Sequence variants of a nanobody against Candida glutathione peroxidase

The starting design is a nanobody (VHH) that sits against glutathione peroxidase from Candida using all three CDR loops and part of its framework. Every structure and every effect on binding described here is predicted by computation, not measured.

Target sequence: MSESTDSKTTTIASHTLRDPLHLSPPPPSTSIYNFSLPDADNHLIDFTQFHNKVLLIVNVASLCGFTPQYHELQQLYDKYHAKGLEILGFPCNQFGNQEPQSDHKIASQCRRDFGVKFPIMKKTKVNGEDQSALYQFLKDAKCGMFGFKGVRWNFEKFIINRKGDVVARFDSWITPSQFDGFIQKLLDEGEES

Starting nanobody: QVQLVETGGGLVQPGGSLRLSCTASGFTFSKYALHWVRQAPGKGLEWLSSISPWGGSTSYADSVKGRFTISRDNAKNTLYLQMNSLQPDDTAVYFCARDAITLDGDVVLHWGQGTQVTVSS

Computed backbone of the complex, before any changes:
Amino acid sequence: MSESTDSKTTTIASHTLRDPLHLSPPPPSTSIYNFSLPDADNHLIDFTQFHNKVLLIVNVASLCGFTPQYHELQQLYDKYHAKGLEILGFPCNQFGNQEPQSDHKIASQCRRDFGVKFPIMKKTKVNGEDQSALYQFLKDAKCGMFGFKGVRWNFEKFIINRKGDVVARFDSWITPSQFDGFIQKLLDEGEES
Amino acid sequence: QVQLVETGGGLVQPGGSLRLSCTASGFTFSKYALHWVRQAPGKGLEWLSSISPWGGSTSYADSVKGRFTISRDNAKNTLYLQMNSLQPDDTAVYFCARDAITLDGDVVLHWGQGTQVTVSS
């Protein structure tokens, strides 16, 4: 979308300072398709099944003020799953101790209380020395807003295109409805014509 | 059209306080997180603080934690930054900002013209 920030005359602050979020990822030394990770019931999810799909990876918590985003994530899933979107929710207890329950209870609560139908993974650490290798890979590929490398709160989103490239990272406050159009664009790319 | 207008800057002595305001229009204010950022002369942009759309979750850069307080009044479409214990290295133009997402998935900022804060003895 072009910004209608034509600076003339009426109302709009017209300048944009460059955000250092334009990160150069290192050359790929691994692929997102090399991962195989347990879901909340300890069944391995082999990421090779996500070839040619758009993948949204999000760290989640059930006691967080951002839990309304579960509903928006589910709406996005409902809209796009048949078109090639997959969403993986990674429960994380590193932000204010807001996901303290066992993996099984987390998954059943997500399904029951928030209507989630996309996979809920095993509880995962997203920062620190013992962080998930997946999250190290994601963060190496994309910094957050203002150059922050670490995941800063619940409901940060990483977007992977159909080719397995990490193409975007959206901070907690950016809601799924705000990037719906971007998801549609990615779903349209790489599909044969 | 998104508009953000910062006010409340000025000259203050070290140790002093200022309260900045940012009045917003052209978007549904209560649906967006907002940020305070600053730019000192000849330097890059520095993120200071963010606040959730409903106001219940805040975060701060280490350089301002404990001295600055972000708040918002959604009924007035206004964002605030209370700045206490100001020091000369807080001298900068201060901007309020809202995220924008391009069709290419880039996160950029909408912000206003800024308000100058000068801390000088």
């Amino acid at each position: 979308m072009s910004e209608s920030t034509d600076s003339k005359t009426t109302t709009i602050a017209s300048h944009t300072l460059r955000d250092p979020l334009h990160l150069s990822p290192p050359p790929p030394s691994t692929s997102i398709y090399n991962f195989s990770l347990p879901d909340a019931d300890n069944h391995l999810i082999d990421f090779t099944q996500f070839h040619n799909k758009v993948l949204l990876i999000v760290n989640v918590a059930s006691l967080c003020g951002f839990t309304p985003q579960y509903h928006e994530l589910q709406q996005l899933y409902d809209k796009y799953h048949a078109k090639g979107l997959e969403i993986l929710g990674f429960p994380c207890n590193q932000f204010g101790n807001q996901e303290p329950q066992s993996d099984h209870k987390i998954a059943s609560q997500c399904r029951r209380d928030f209507g989630v139908k996309f996979p809920i993974m095993k509880k995962t650490k997203v920062n620190g020395e013992d962080q998930s290798a997946l999250y190290q890979f994601l963060k190496d590929a994309k910094c957050g807003m203002f150059g922050f490398k670490g995941v800063r709160w619940n409901f940060e989103k990483f977007i992977i295109n159909r080719k397995g490239d990490v193409v975007a990272r959206f901070d907690s406050w950016i809601t799924p409805s705000q990037f719906d159009g971007f998801i549609q664009k990615l779903l349209d790319e790489g599909e044969e014509s | 059209q998104v508009q953000l207008v910062e006010t409340g800057g000025g000259l203050v002595q070290p140790g002093g306080s200022l309260r900045l305001s940012c009045t917003a229009s052209g978007f549904t204010f209560s649906k967006y997180a907002l940020h305070w950022v600053r730019q000192a002369p000849g330097k890059g942009l520095e993120w200071l603080s963010s606040i959730s759309p409903w106001g219940g979750s805040t975060s701060y850069a280490d350089s301002v934690k404990g001295r600055f307080t972000i708040s918002r009044d959604n009924a007035k479409n206004t964002l605030y930054l209370q700045m206490n214990s100001l020091q000369p290295d807080d001298t900068a133009v201060y901007f309020c900002a809202r995220d924008a997402i391009t069709l290419d998935g880039d996160v950029v900022l909408h912000w206003g013209q800024g308000t100058q804060v000068t801390v000088s003895s």

Residues are numbered sequentially along each chain, not by an antibody scheme. Binder residues A33 and H35 in CDR1 and S50 and S52 in CDR2 gather around target W173, while binder W54 lies against target G65 and F66. In CDR3, D99, I101 and V107 cover a hydrophobic patch formed by target M145, F170 and I174. Binder Y32 and I101 meet target Q178, and binder D104 forms a salt bridge with target K185. The nanobody also contacts target F146 through V37, W47 and L109. Each step mutates the parent sequence, meaning the best design so far, and is ranked against it.

Step 1. A33L in CDR1 with S50D in CDR2 ranks lower than the parent sequence, and neither mutation is kept. Both original side chains are small and rest against target W173. The variant has no reliable pose, so its contacts are unknown. Leucine may crowd the tryptophan, or aspartate may bring a charge too close to its ring.

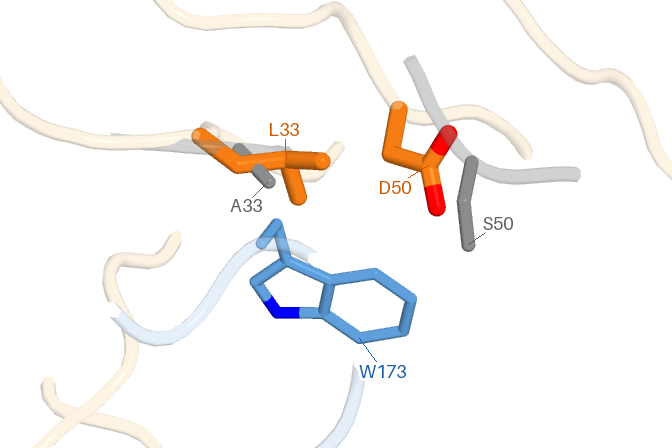
A33L and S50D beside target W173, with old side chains in gray, new ones in orange and target residues in blue. Here and below, any dashes link polar atoms that lie close in one sampled model; only those that persist from model to model count as bonds in the text.

Step 2. Combining S57M in CDR2 with I101V in CDR3 raises the rank, and the variant becomes the parent sequence. Serine 57 only grazes target W153, whereas the longer, nonpolar methionine packs against it. Valine 101 keeps the contacts of isoleucine with target F170, I174 and Q178 and adds F179, despite being one carbon smaller. Both changes plausibly improve packing against aromatic rings, but their contributions cannot be separated.

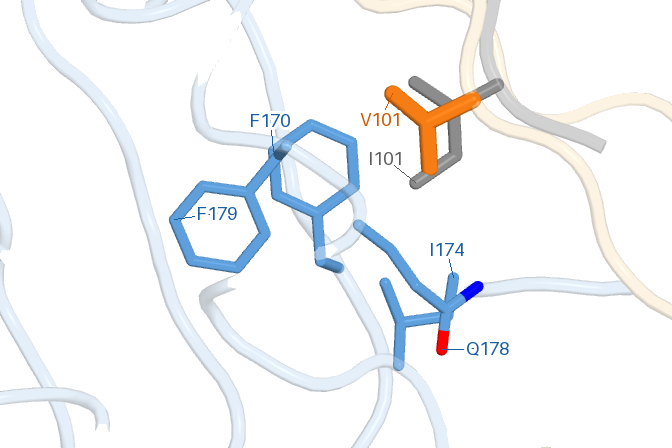
I101V with target F170, I174, Q178 and F179.

Step 3. V101M alone ranks lower, so valine stays. In the parent sequence this CDR3 residue sits among target F170, I174, Q178 and F179; with methionine, the binder cannot be placed with confidence. Since both residues are hydrophobic, the site appears to select for shape as well, preferring a compact branched side chain to a long flexible one.

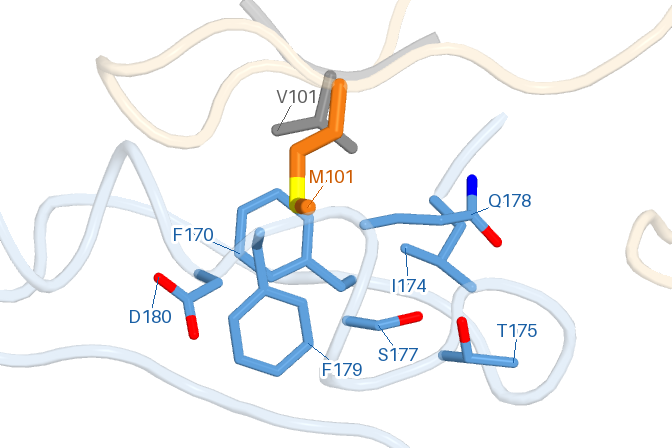
V101M laid onto the parent pose, with nearby target residues including F170, I174, Q178 and F179.

Step 4. A33Y in CDR1 together with S52M in CDR2 ranks far lower and is set aside. The alanine and serine both lie against target W173, and no dependable pose emerges once they are enlarged. As in step 1, there may be too little room around this tryptophan, although either mutation could be responsible.

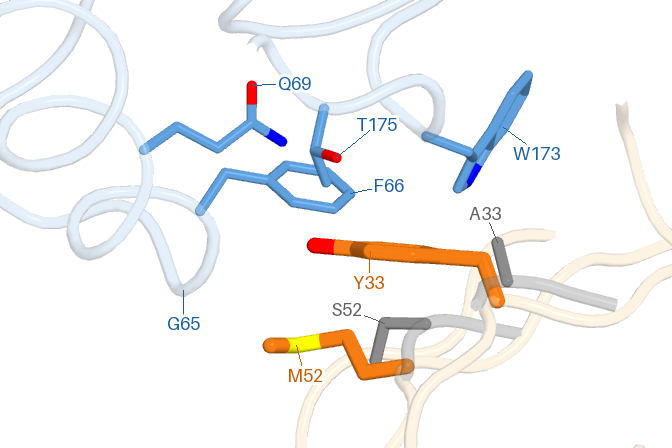
A33Y and S52M with target G65, F66, Q69, W173 and T175.

Step 5. With the CDR3 mutations V101A and D104N, the design falls far below the parent sequence, which is retained. Valine 101 fills the site at target F170, I174, Q178 and F179, and aspartate 104 pairs with target K185. The pose of the variant is uncertain, but alanine offers less nonpolar surface and asparagine lacks the charge for a salt bridge. Either loss, or both, could account for the drop.

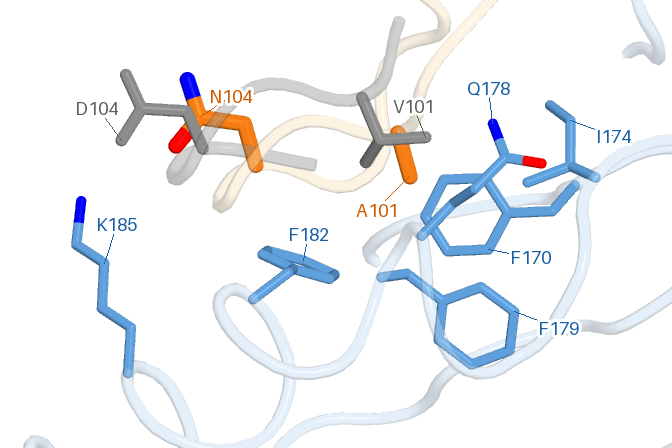
V101A and D104N laid onto the parent pose, with target F170, I174, Q178, F179, F182 and K185.

Step 6. T102L and V107T, both in CDR3, rank far lower as a pair and are dropped. Threonine 102 has only marginal contact with target F182, whereas valine 107 packs against target F170 and I174. The variant yields no trustworthy pose. Threonine resembles valine in shape but would put a hydroxyl on this hydrophobic patch, a plausible cost, though leucine 102 may also contribute.

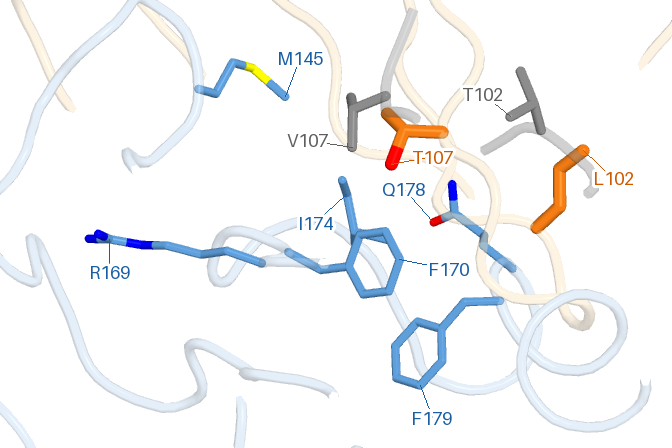
T102L and V107T laid onto the parent pose, with target M145, R169, F170, I174, Q178 and F179.

Step 7. D99L in CDR3 ranks higher and is carried forward. Aspartate lies against target M145 and I174, two nonpolar side chains that cannot compensate its charge. Leucine contacts the same pair, presumably with a better chemical match, and its backbone gains a hydrogen bond to target Q178. The pose also shifts: binder H110 comes to rest on target T9, while binder W54 loses its packing against target F66.

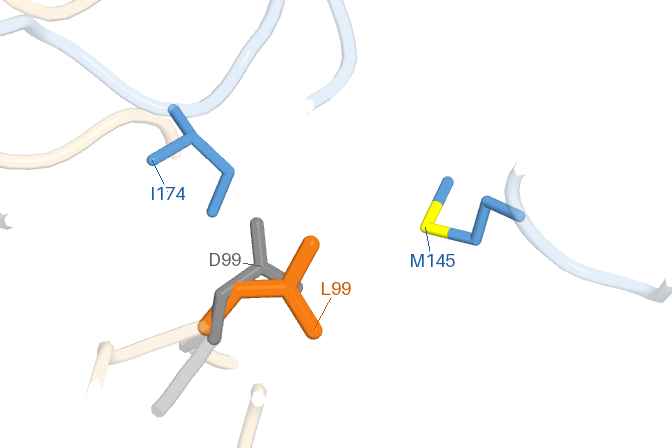
D99L with target M145 and I174, the previous binder laid onto the new pose.

Step 8. The CDR3 pair G105R and D106A ranks far lower, leaving the parent sequence unchanged. Glycine 105 skims target S14, A168, F170 and F182, and aspartate 106 just reaches target S14. These light contacts do not explain so large an effect, and the variant has no reliable pose. Arginine may not fit where glycine does, or the loop may need the original residues to turn.

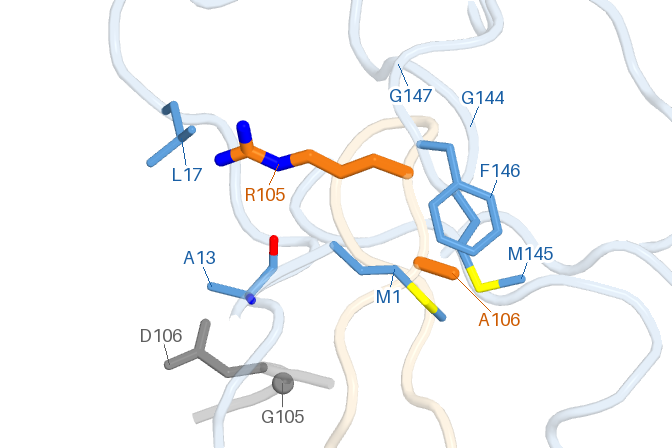
G105R and D106A laid onto the parent pose, with target residues including A13, L17, M145 and F146.

Step 9. I51L in CDR2 with A100V in CDR3 ranks higher, and both enter the parent sequence. Before and after mutation, position 51 only brushes target W173 and position 100 only brushes target Q178, so their own contacts do not explain the gain. Elsewhere, binder W54 recovers its packing against target F66 and adds P68, which suggests an indirect effect on how the loops sit.

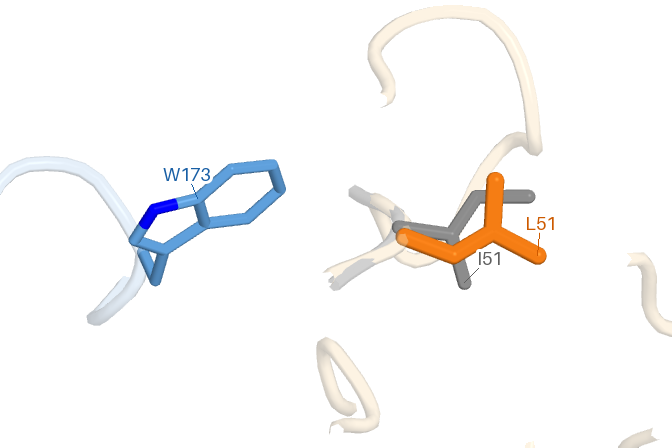
I51L beside target W173.

Step 10. Introducing S52G in CDR2 and V101T in CDR3 lowers the rank sharply, and neither is retained. Position 52 remains in slight contact with target W173. Threonine 101 still meets target F170 and I174 and forms a hydrogen bond to the backbone of Q178, but it loses the packing of valine against Q178 and F179. Binder V107 also loses its packing against target I174. The new bond may be a poor trade for nonpolar contact, and glycine may additionally loosen CDR2.

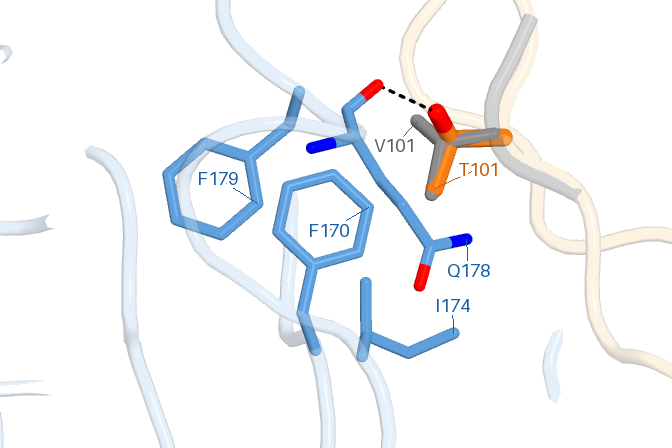
V101T with target F170, I174, Q178 and F179.

Step 11. S52W on its own ranks far lower, and serine is kept. Where serine hardly reaches target W173, tryptophan contacts target F66, Q69, S172, W173 and T175. However, binder W54, M57 and V107 lose their packing against target F66, W173 and I174, respectively. The large ring in CDR2 appears to gain its contacts by displacing more useful ones.

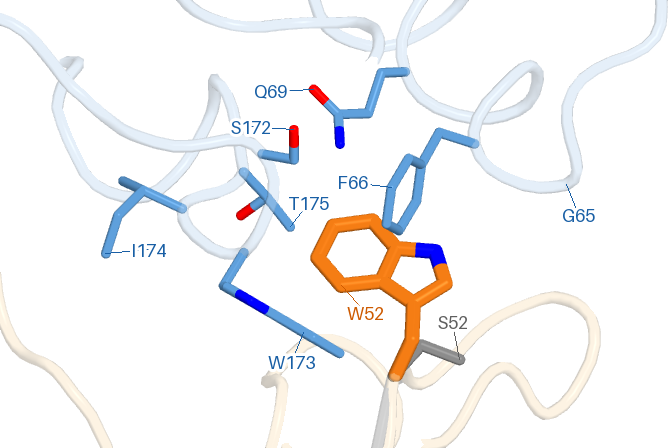
S52W with target residues including F66, Q69, S172, W173 and T175, the previous binder laid onto the new pose.

Step 12. D106L in CDR3 ranks lower and is not adopted. Aspartate lightly touches target T11, A13 and S14, while leucine makes no consistent contact with the target. Little direct interaction is lost, so the cause is unclear. A polar residue may simply suit this part of the loop better than a hydrophobic one with nothing to pack against.

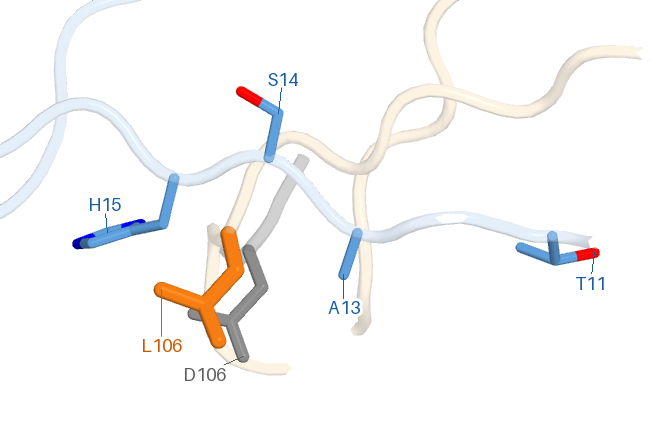
D106L with target T11, A13, S14 and H15.

Step 13. The variant carrying L99Q and V107R in CDR3 ranks far lower and is discarded. Glutamine 99 preserves the contacts of leucine, including the backbone hydrogen bond. Valine 107 packs against target M145, F170 and I174 and pairs its backbone with target I12. Arginine keeps only F170 of these, instead forming a salt bridge with target D19 and hydrogen bonds to the backbone of target C143 and R169. As the pose shifts, binder H35, W47 and S52 gain contacts, but W54 loses target P68 and V101 loses target Q178. The new interactions apparently do not make up for placing polar side chains on the hydrophobic patch.

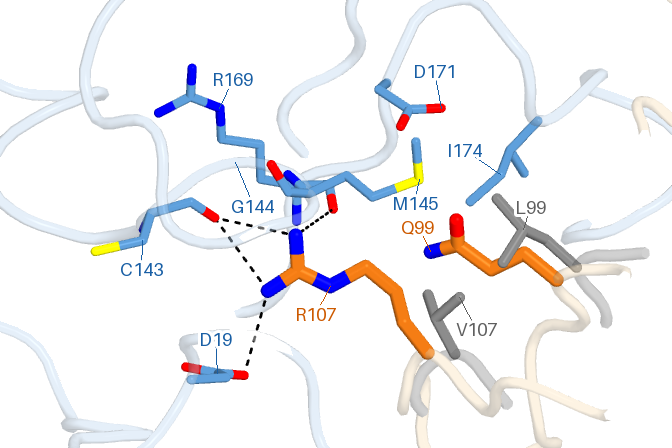
L99Q and V107R with target residues including D19, C143, M145, R169 and I174.

Step 14. V108K with L109I, near the end of CDR3, ranks lower, and the parent sequence stands. Valine 108 rests on target T9, while leucine 109 packs against target I12 and shares a backbone hydrogen bond with target T10. Neither replacement holds a stable contact, and binder W54 loses target F66. One or both mutations seem to disturb the alignment of CDR3 along the N-terminal strand of the target.

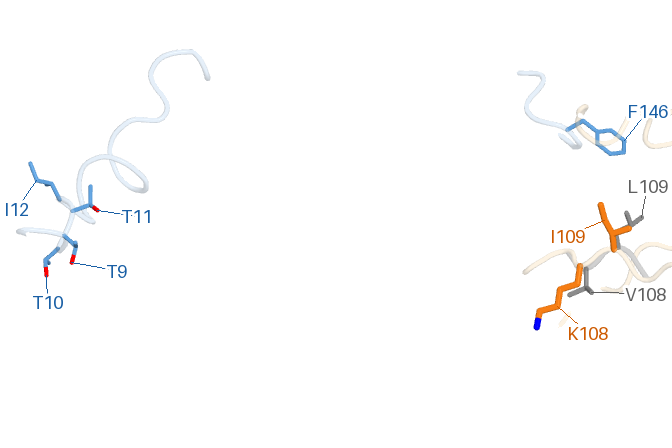
V108K and L109I with target T9, T10, T11, I12 and F146.

Step 15. The single CDR3 mutation L109S ranks far lower, so leucine remains. Its contacts with target T10 and I12 give way to a complex with no well-defined pose. Serine could in principle make the same backbone hydrogen bond, which suggests that the leucine side chain, lying against target I12, helps hold that pairing in place.

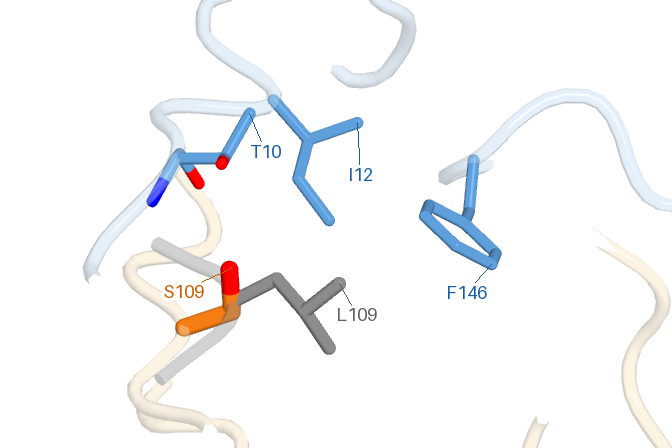
L109S laid onto the parent pose, with target T10, I12 and F146.

Step 16. H35W in CDR1 and S50W in CDR2 together rank far lower and are not kept. Both positions contact target W173 before and after, and tryptophan 50 also reaches target F66. Binder W47 gains target F146 and binder L99 gains target W173, but binder M57 and S59 lose W173 and binder V107 loses target I174. As in step 11, added bulk near W173 appears to disrupt the surrounding fit.

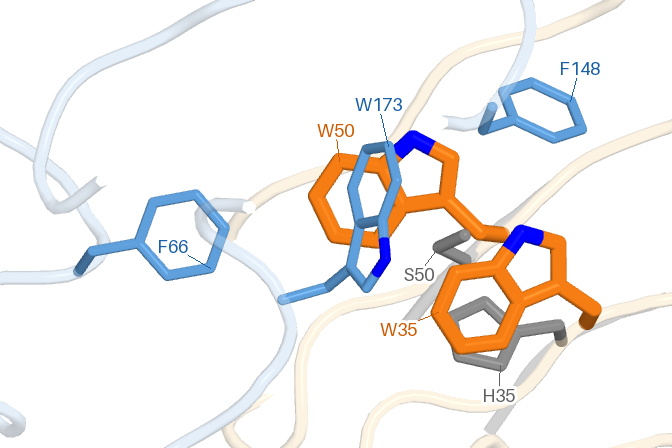
H35W and S50W with target F66, F148 and W173.

Step 17. M57V in CDR2 with H110Y in CDR3 ranks lower, and both original residues stay. Methionine spans target G65, F66, W153 and W173; the shorter valine keeps all but W153. Histidine 110 hydrogen-bonds to target S7 and packs against S7 and T9, whereas tyrosine finds no lasting contact. Either loss could explain the result.

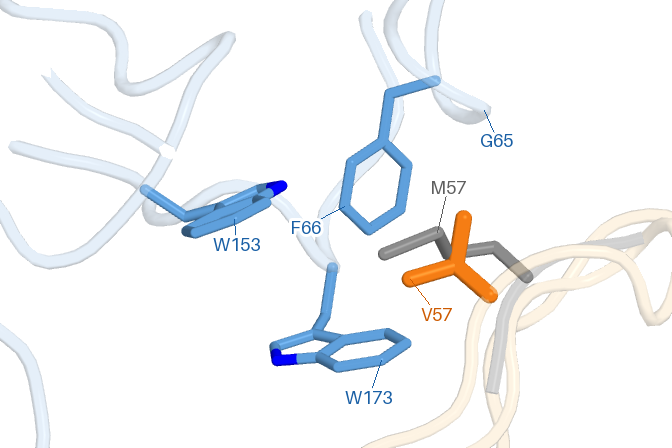
M57V with target G65, F66, W153 and W173.

The best design overall is the parent sequence established in step 9, carrying I51L, S57M, D99L, A100V and I101V. It ranks far higher than the starting design, and its interface is predicted with moderate confidence.

Final nanobody: QVQLVETGGGLVQPGGSLRLSCTASGFTFSKYALHWVRQAPGKGLEWLSSLSPWGGMTSYADSVKGRFTISRDNAKNTLYLQMNSLQPDDTAVYFCARLVVTLDGDVVLHWGQGTQVTVSS

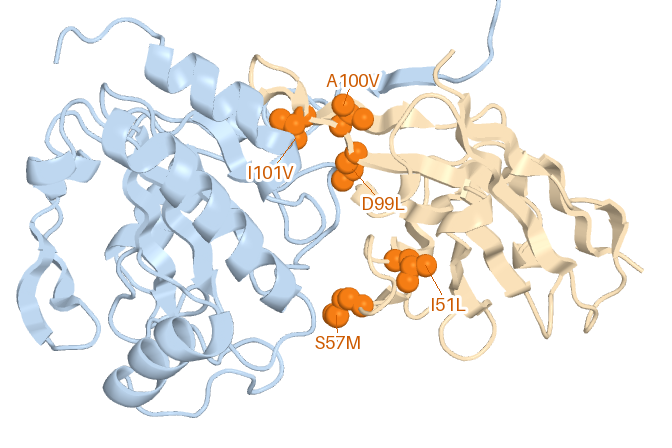
The final complex, with the target in pale blue, the binder in pale orange and the side chains that differ from the start as orange spheres.

Against this target, the predictions favor a binder that covers target M145, F170, I174 and F179 with aliphatic CDR3 side chains of the appropriate size: leucine at 99 and valine at 101 and 107. Beside that patch, the favored design keeps binder D104 paired with target K185, followed by glycine at 105 and aspartate at 106. Binder V107, L109 and W111 pair their backbones with target I12, T10 and K8, respectively. Leucine at 109 appears especially important along this strand, with V108 and H110 adding side-chain contacts.

Around target W173, the predictions favor small residues at binder positions 33, 50 and 52 and histidine at 35. They also favor a long nonpolar methionine at 57 that reaches target W153, with binder W54 resting on target F66 and P68. They disfavor extra bulk around target W173, polar or charged side chains on the hydrophobic patch, and mutations that gain new contacts at the expense of the packing already in place.